What a designed nanobody needs in order to hold a Mut7-C RNase domain

The target is a Mut7-C RNAse domain-containing protein from Desulfatibacillum, and the sequence used here may be one domain of it. The binder is a nanobody, a single antibody domain that reaches its target mainly through three loops, CDR1, CDR2 and CDR3. Both chains are numbered sequentially from their first residue.

Target sequence: MDPLLAVDRSMGRLAKWLRLLGYDTVFDPGMGDREFLSLAEQGRILITRTRALFGKAGEARMVEIVDGDPKVQLAETVKRLGLRIDRSKAFGRCIRCNVPVEPIERERAANRVPDYVFETHQDFAHCPRCKRIYWRGSHQNKGLAMLESVI

Starting nanobody: QVQLVESGGGLAKPGGSLRLSCVATGTFSSRHIMGWYRQAPGKDRELVAEINSRGYPYYADSVKGRFTISRDDAKNAVYLQMSDLKSEDTAVYYCNIETMRAGRGYSEVDDYWGQGTRVTVSS

Structure prediction before any mutation:
């Protein structure tokens, strides 16, 4: 079973990438420390750059990420939590809405993606909330390739 | 800017027909999706039908076989022919234009909405 994650407000790019890898990741830049700590009561692993939060969430698992570089943050998070890149899960969750994306018929992706992407990809998904289109299963998916190069 | 004006709503009896029209004004990409959504009282807005600039239509299951969407690019218009109307089709119907903005590994959507036209189906 995949871990449930929460990322503190200082690491928005990390949160986006964890969602791209398919992990349920709570992130809200407007969330204060008390509310963030309370997410541990929902069984979430708290990922923070702030050492001062340690011990304030009881027995919650907390992971401290010190580095400010999002690529280093991702590599360290993946290592510390034993996360795996699973290409079948990649792009399976909306980076904006944190909800699972749904398959969309290829012809409906026409006019919703650049022509180059449409011509080189067969499988598309969309977010049922914000309607963003995601694609995967291609050597030309630069987003996934970048994430794989970091990890 | 893009503005959408719907017309053709009104009162219908079950089994009847209505034709909704929407005319867009302004300048927008030739690569856009035109569509119809509806919102019944107490429910979320839902997709009814859409049609892309290649003429490919898509219908919600609840209206397949009863509704037909079409577009006229010369007039910047989209139409919804509604046949075999049912009480559950009662809603405010909204015209929509969707345009794409490319992102890294995904595409974002910009939506434009009309003010809506009311369709009431009652016996």
């Amino acid at each position: 079973m995949d871990p449930l994650l929460a990322v503190d407000r200082s690491m928005g790019r990390l949160a986006k990438w964890l969602r791209l890898l398919g992990y349920d990741t709570v992130f809200d830049p407007g969330m204060g420390d008390r509310e963030f700590l309370s997410l541990a009561e929902q069984g979430r692993i708290l990922i923070t750059r702030t050492r001062a939060l340690f011990g304030k969430a009881g027995e919650a698992r907390m992971v401290e990420i010190v580095d400010g570089d999002p690529k280093v943050q991702l590599a360290e998070t993946v290592k510390r939590l034993g996360l795996r890149i699973d290409r079948s899960k990649a792009f399976g969750r909306c980076i904006r809405c944190n909800v699972p994306v749904e398959p969309i018929e290829r012809e409906r992706a026409a006019n919703r993606v650049p022509d180059y992407v449409f011509e080189t990809h067969q499988d598309f998904a969309h977010c049922p909330r914000c309607k963003r289109i995601y694609w995967r299963g291609s050597h030309q998916n630069k987003g996934l390739a970048m994430l794989e190069s970091v990890i | 800017q893009v503005q959408l004006v719907e017309s053709g709503g009104g009162l219908a009896k079950p089994g009847g027909s209505l034709r909704l029209s929407c005319v867009a004004t302004g300048t927008f990409s030739s690569r856009h999706i035109m569509g119809w959504y509806r919102q019944a009282p107490g429910k979320d807005r839902e997709l009814v039908a859409e049609i892309n600039s290649r003429g490919y239509p898509y219908y919600a299951d609840s209206v397949k076989g009863r509704f037909t969407i079409s577009r006229d690019d010369a007039k910047n218009a989209v139409y919804l022919q509604m046949s075999d109307l049912k009480s559950e089709d009662t809603a405010v119907y909204y015209c929509n234009i969707e345009t794409m903005r490319a992102g890294r590994g995904y595409s974002e959507v910009d939506d434009y909405w009309g003010q809506g036209t009311r369709v009431t189906v009652s016996s």

The site on the target combines a helical stretch (E107, R108, A110, N111, R112, D115), the nearby loop residues V113 and P114, and a strand running through K131, R132, I133 and Y134 to W135. It is rich in positive charge, with R96, R108, R112, K131 and R132, but E107 and D115 add negative spots, and P114, I133, Y134 and W135 offer greasy or aromatic surface. These are computed structures and computed outcomes, resting on a model's score for the interface; nothing here has been measured. Each variant below is compared with the best design so far.

What happens when the starting design takes three swaps at once, R31Y in CDR1, R54K in CDR2 and N96F in CDR3? The variant scores far below the start, so none of the three is kept. In the start, R31 pairs with the target's D115 and R54 with its E107, while N96 only grazes K131. The model offers no trustworthy pose for the variant, so the new contacts cannot be read. Tyrosine has no positive charge to offer D115, which may be part of the trouble, but R54K keeps its charge, and the three swaps cannot be separated.

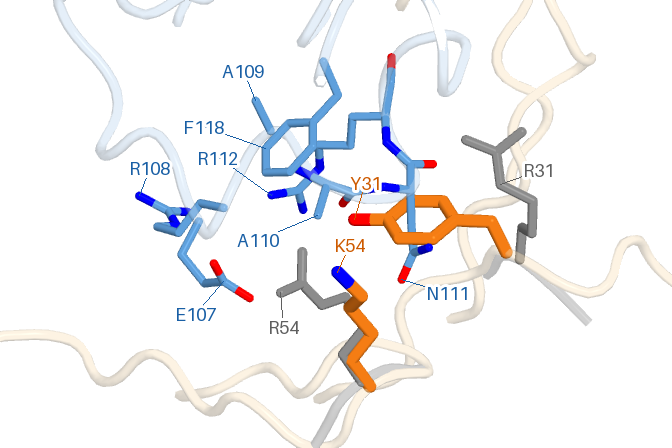
R31Y and R54K laid onto the earlier design's pose, near target residues E107, N111 and R112, with old side chains gray, new ones orange and the target's residues blue. Throughout, dashed lines are the polar contacts of just the one model drawn; the text follows the consensus of the predictions, so the two can differ.

How does the start respond to E50Y and Y58D in CDR2 together with G105L in CDR3? This variant is strongly expected to hurt, and the start remains the best design so far. E50 forms salt bridges with the target's R108 and R112, Y58 lies against R108, and G105 lightly touches F91, I133, Y134 and W135. Again no reliable pose emerges. A likely factor is that E50Y removes a negative charge facing two arginines, though the other swaps may share the blame.

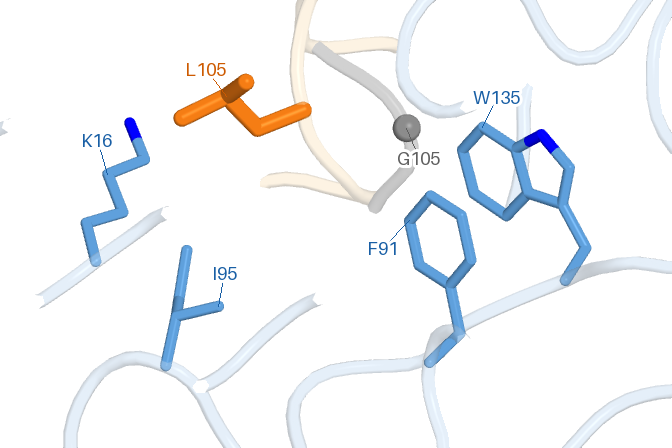
G105L laid onto the earlier design's pose, near target residues K16, F91, I95 and W135.

Can methionine stand in for two tyrosines, with Y56M in CDR2 and Y106M in CDR3, while G105V adds a small greasy side chain? The variant underperforms in silico, and the start carries on unchanged. The modelled pose is a different one. Y56 had covered E105, E107 and R108, with a hydrogen bond to E105, whereas M56 rests on N111. Y106 had packed on I95, R132 and Y134; M106 meets L20, F91 and Y134 instead. V105 makes only slight contact with G143 and M146. Methionine is greasy but not aromatic and cannot replace the polar end of tyrosine, which may contribute.

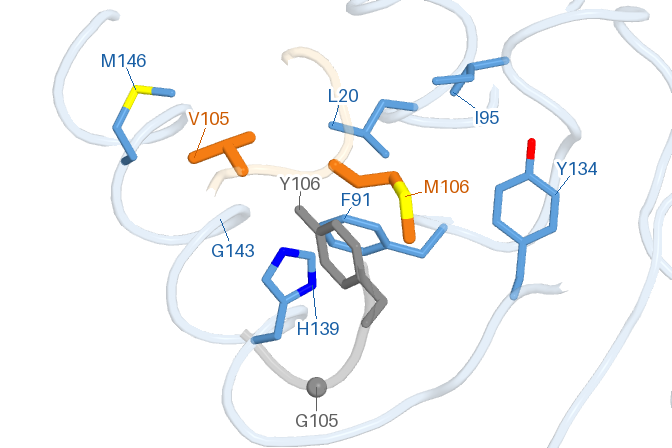
Y106M and G105V, with the old binder laid onto the new pose, near target residues L20, F91, I95 and Y134.

What if the start receives Y58N in CDR2 and G105R and V109E in CDR3? It is predicted to diminish binding severely, and all three swaps are dropped. Y58 had packed on R108 and V109 on K131, with G105 making light contact around W135. The model is not confident of where the variant sits. A glutamate near K131 looks sensible on charge alone, so the known contacts do not explain the result.

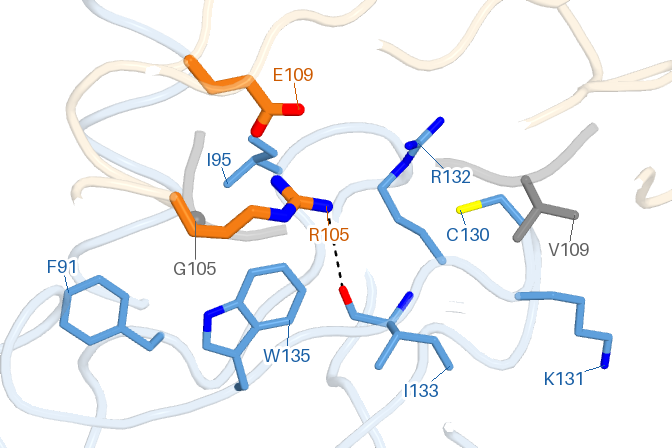
G105R and V109E near target residues F91, K131, R132 and W135.

And R54A in CDR2, with N96F and G105F in CDR3? The variant scores far below the start, which stays in place. R54A deletes the positive charge that had paired with the target's E107, a plausible source of loss. The two phenylalanines add bulk where N96 and G105 had made only light contact, with K131 and with the F91 to W135 surroundings respectively. With no dependable pose, their separate effects stay unknown.

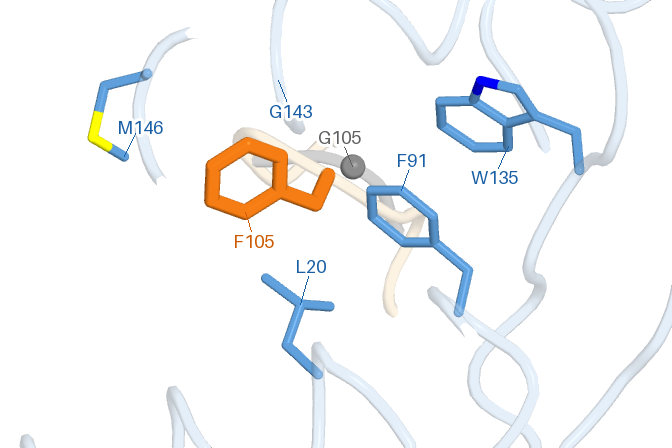
G105F near target residues L20, F91, W135, G143 and M146.

What does changing charge at three places do, with R31D in CDR1 and E50I and Y58R in CDR2? The combination is predicted to destabilize the complex badly, and the start is retained. R31 had faced D115, E50 had bridged R108 and R112, and Y58 had packed on R108. In those places the swaps would set acid near acid, take a negative charge away from two arginines, and bring arginine near arginine. That mismatch probably matters, although no confident pose exists to show it.

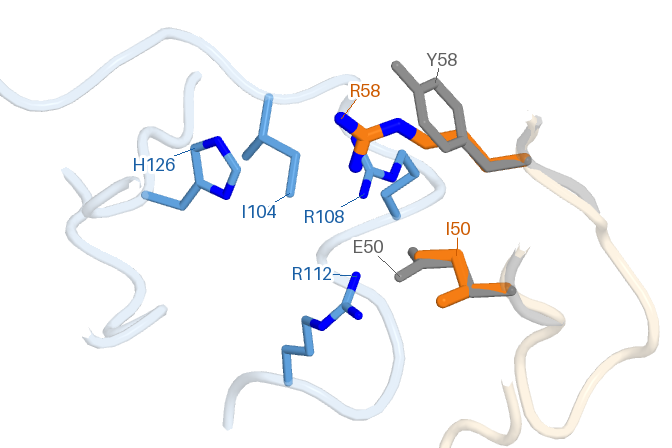
Y58R and E50I laid onto the earlier design's pose, near target residues I104, R108, R112 and H126.

Does a simpler pair, R31F in CDR1 and Y56R in CDR2, fare differently? It too scores far below the start and is set aside. R31F gives up the charge that paired with D115, while Y56R replaces a tyrosine that had packed on E105, E107 and R108 and hydrogen-bonded to E105. The lost charge at 31 may weigh here, but the model finds no firm pose, and the pair does not reveal which swap is responsible.

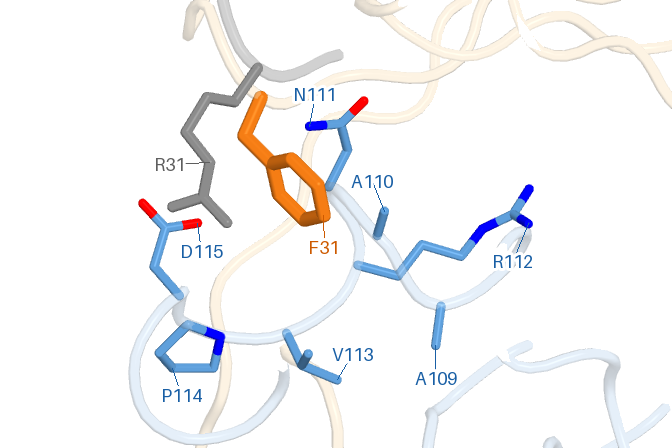
R31F laid onto the earlier design's pose, near target residues N111, R112, P114 and D115.

What about H32Y in CDR1 with G105Q in CDR3? The variant scores level with the start, so neither swap is carried forward. Position 32 grazes N111 before and after. Q105 gains something visible: its backbone hydrogen-bonds to the target's Q140, and it also packs on that residue. Those added contacts bring no predicted advantage, and the contacts do not say why.

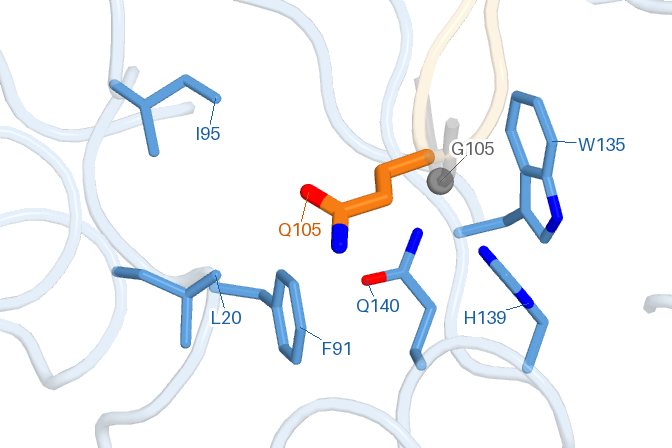
G105Q near target residues F91, W135, H139 and Q140.

Could smaller polar residues serve, with Y56N in CDR2 and G105S in CDR3? The predictions say binding suffers heavily, and the start is still the best design so far. Y56 had spread over E105, E107 and R108. Asparagine is smaller and has no aromatic ring, so it probably covers less of that patch. G105S is a modest change at a lightly touching position, but without a reliable pose it cannot be cleared of blame.

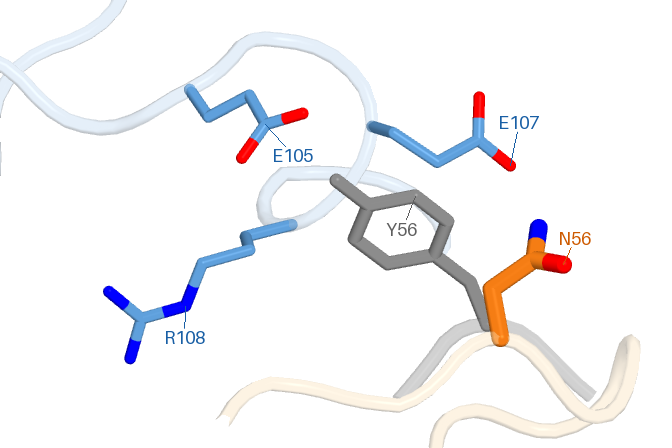
Y56N laid onto the earlier design's pose, near target residues E105, E107 and R108.

What follows from trimming I33V in CDR1 and reshaping CDR3 with M100I and S107A? This variant outperforms the start in silico, and all three swaps are carried forward. V33 still packs on N111 and R112. I100 keeps R112 but gives up V113 and P114. A107 loses the side-chain hydrogen bond to the backbone of R112, keeps the backbone pairing with I133, and now packs on W135. Elsewhere, Y37 hydrogen-bonds to R108, L47 packs on R108, and N52 hydrogen-bonds to N111, while R31 loses its salt bridge with D115, N52 its bond to the backbone of E107, and S53 its backbone bond to N111. A small nonpolar alanine may suit the aromatic W135, but the gain belongs to the set.

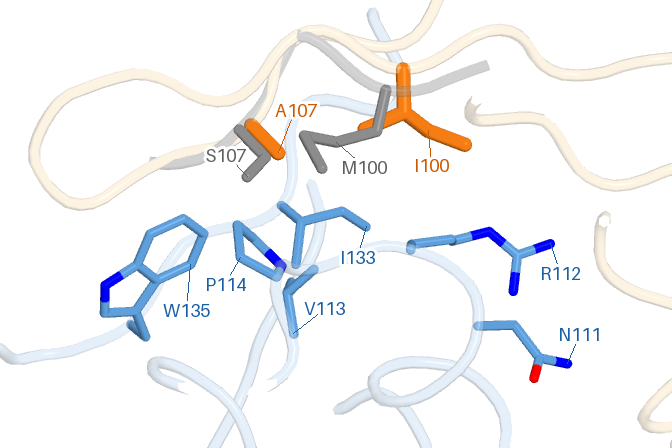
S107A and M100I near target residues R112, V113, P114, I133 and W135.

From this new best design, what do Y56R and Y58L in CDR2 do? They are predicted to boost binding, and both are kept. Y56 now only grazes N111, whereas R56 hydrogen-bonds to N111 and, through its side chain, to the backbone of E107. Y58 had hydrogen-bonded to E105 and packed on E107 and R108; L58 loses the bond but keeps the packing. The longer, polar arginine plausibly finds partners that tyrosine had missed. Y56R also appeared in a losing pair with R31F, so its value seems to depend on its company or on the design around it.

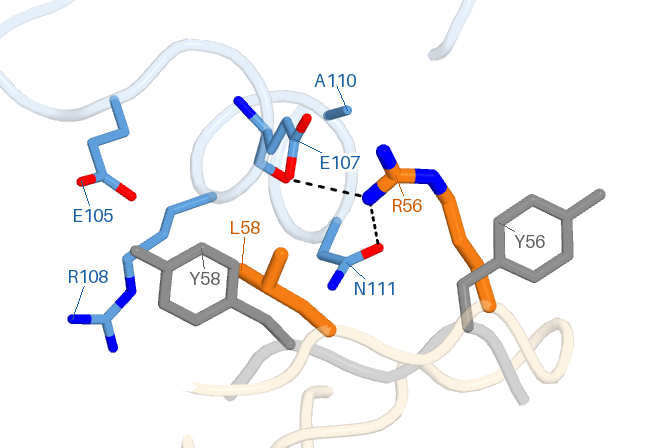
Y58L and Y56R near target residues E105, E107, R108 and N111.

Is there more to gain in CDR3 by enlarging two greasy residues, A107V and V109I? The variant comes out even with the best design so far, and neither swap is taken up. V107 keeps the backbone pairing with I133 and the packing on W135, adding V113 and I133. I109 adds R112 to its packing on K131 and I133. Against that, A102 no longer packs on P114, which may offset some of the added greasy contact.

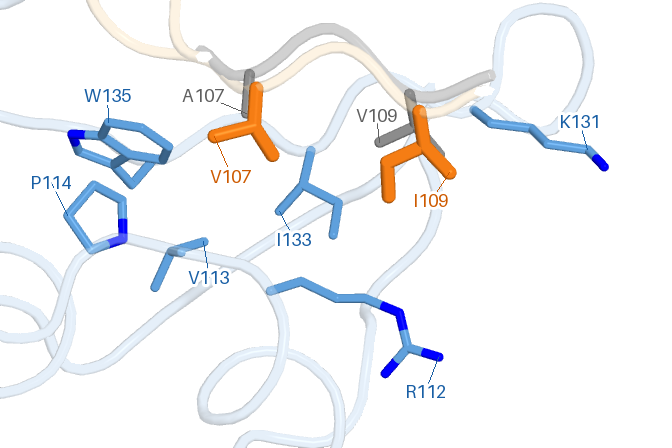
A107V and V109I near target residues R112, V113, K131, I133 and W135.

What if V109I comes instead with A102V and E108D, all in CDR3? This variant scores above the best design so far, and the three swaps join it. V102 packs on P114, as alanine did, and reaches W135 as well. D108 keeps the salt bridges with R96 and R132 but gives up packing on R132. I109 packs on K131 and no longer on I133. Extra greasy surface at 102 fits a proline and a tryptophan, a reasonable guess at part of the gain, though no variant isolates it.

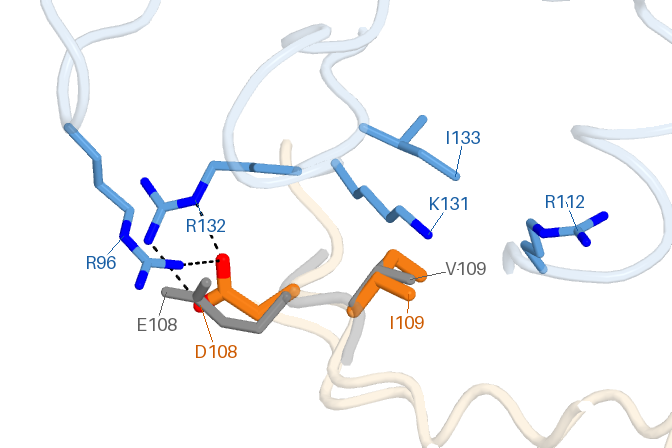
V109I and E108D near target residues R96, R112, K131, R132 and I133.

Can aromatic residues replace two acids, with E50Y in CDR2 and E98W in CDR3? The result is expected to hurt greatly, and the previous design stands. Y50 keeps a hydrogen bond to N111 but loses the salt bridges with R108 and R112. W98 loses its own salt bridge with R112, gaining a side-chain hydrogen bond to the backbone of N111. The pose shifts, and V33 no longer packs on N111 or R112, while I100 and A107 gain V113. Removing two negative charges from an arginine-rich patch is the likeliest reason.

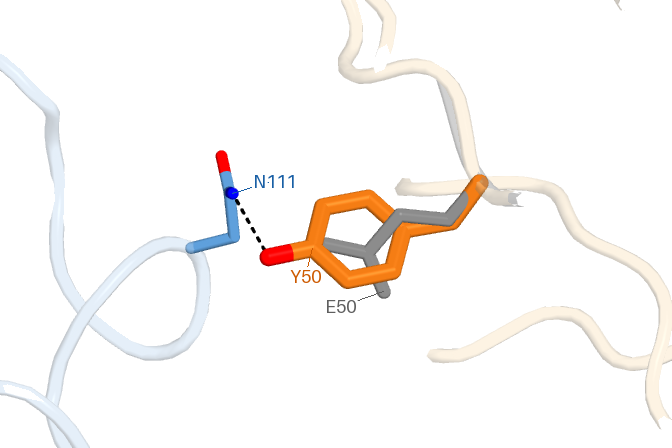
E50Y, with the old binder laid onto the new pose, near target residue N111.

How do N52Y and R54A in CDR2 combine with Y106K in CDR3? The variant underperforms by a wide margin in silico, and nothing is carried over. N52 had hydrogen-bonded to N111 and packed on it; Y52 only packs. R54, which in this design pairs with D115, becomes an alanine with no steady contact. K106 still packs on R132 and Y134 but brings a positive charge close to R132. R56 also loses its hydrogen bonds to N111 and the backbone of E107. Lost and clashing charge may account for much of this.

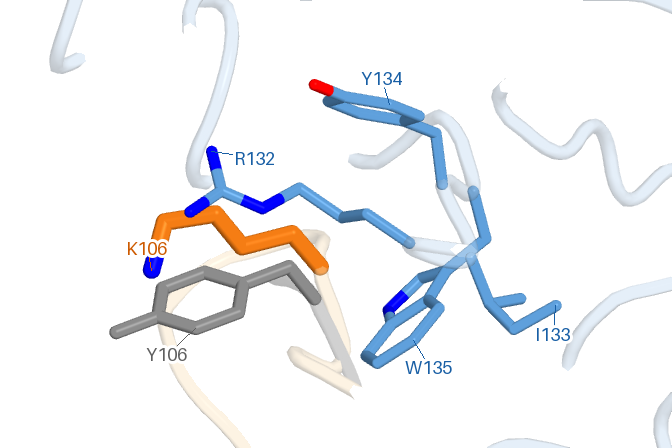
Y106K near target residues R132, I133, Y134 and W135.

Finally, what comes of E50D and N52H in CDR2 with D111Y in CDR3? The variant scores far below the best design so far and is not adopted. D50 keeps the salt bridge with R112 but loses R108 and the hydrogen bond to N111. H52 packs on N111 without hydrogen-bonding to it, and Y111 packs on K131 without the salt bridge. R56 gains a salt bridge with D115, which evidently does not compensate. Aspartate is shorter than glutamate, so it may simply reach less.

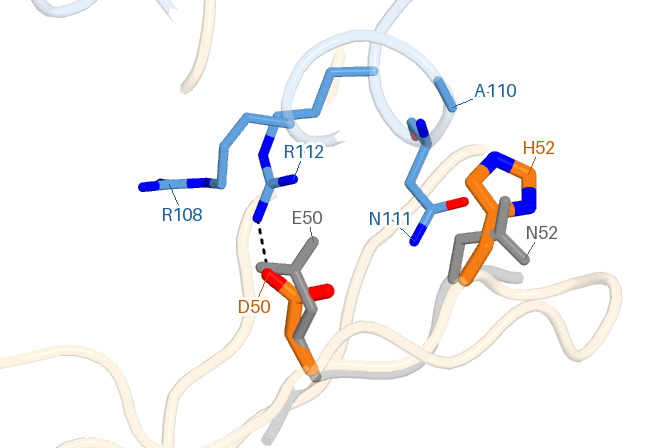
E50D and N52H near target residues R108, A110, N111 and R112.

The overall best is therefore the variant that added A102V, E108D and V109I. It also carries I33V, M100I, S107A, Y56R and Y58L, and it is predicted to bind far better than the start.

Final nanobody: QVQLVESGGGLAKPGGSLRLSCVATGTFSSRHVMGWYRQAPGKDRELVAEINSRGRPLYADSVKGRFTISRDDAKNAVYLQMSDLKSEDTAVYYCNIETIRVGRGYADIDDYWGQGTRVTVSS

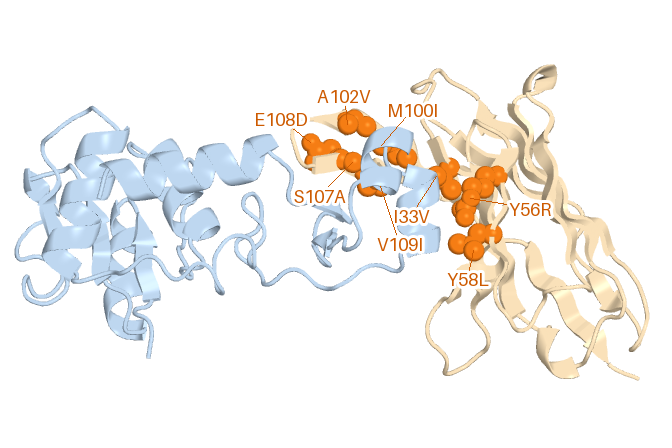
The whole final complex, with the target pale blue, the binder pale orange and the side chains that differ from the start shown as orange spheres.

What does this target want from a binder? Above all, the predictions favor acids facing its arginines and lysine. E50 holds R108 and R112, and every variant that replaces it, with tyrosine, isoleucine or even aspartate, falls far behind, always alongside other swaps. E98 facing R112, D108 facing R96 and R132, and D111 facing K131 follow the same logic. Position 54 favors arginine, near the acids E107 and D115; lysine and alanine there appear only in losing sets. R31 is best left alone too, although its salt bridge with D115 is gone from the final design, where it packs on P114.

Around N111, the predictions favor N52 and R56, which can hydrogen-bond to it. Position 58 favors a greasy leucine over E107 and R108, while aspartate, asparagine and arginine there all came in losing company. In CDR3, modest greasy side chains look suitable: I100 on R112, V102 on P114 and W135, A107 on W135, and I109 on K131. Y106 seems worth keeping against R132 and Y134.

The things to avoid are positive charge beside the arginines, loss of the acids that face them, and side chains added at G105, where none of six replacements brought a predicted gain. Since nearly every swap was tried in company, these are leanings for the next design to test, not settled rules.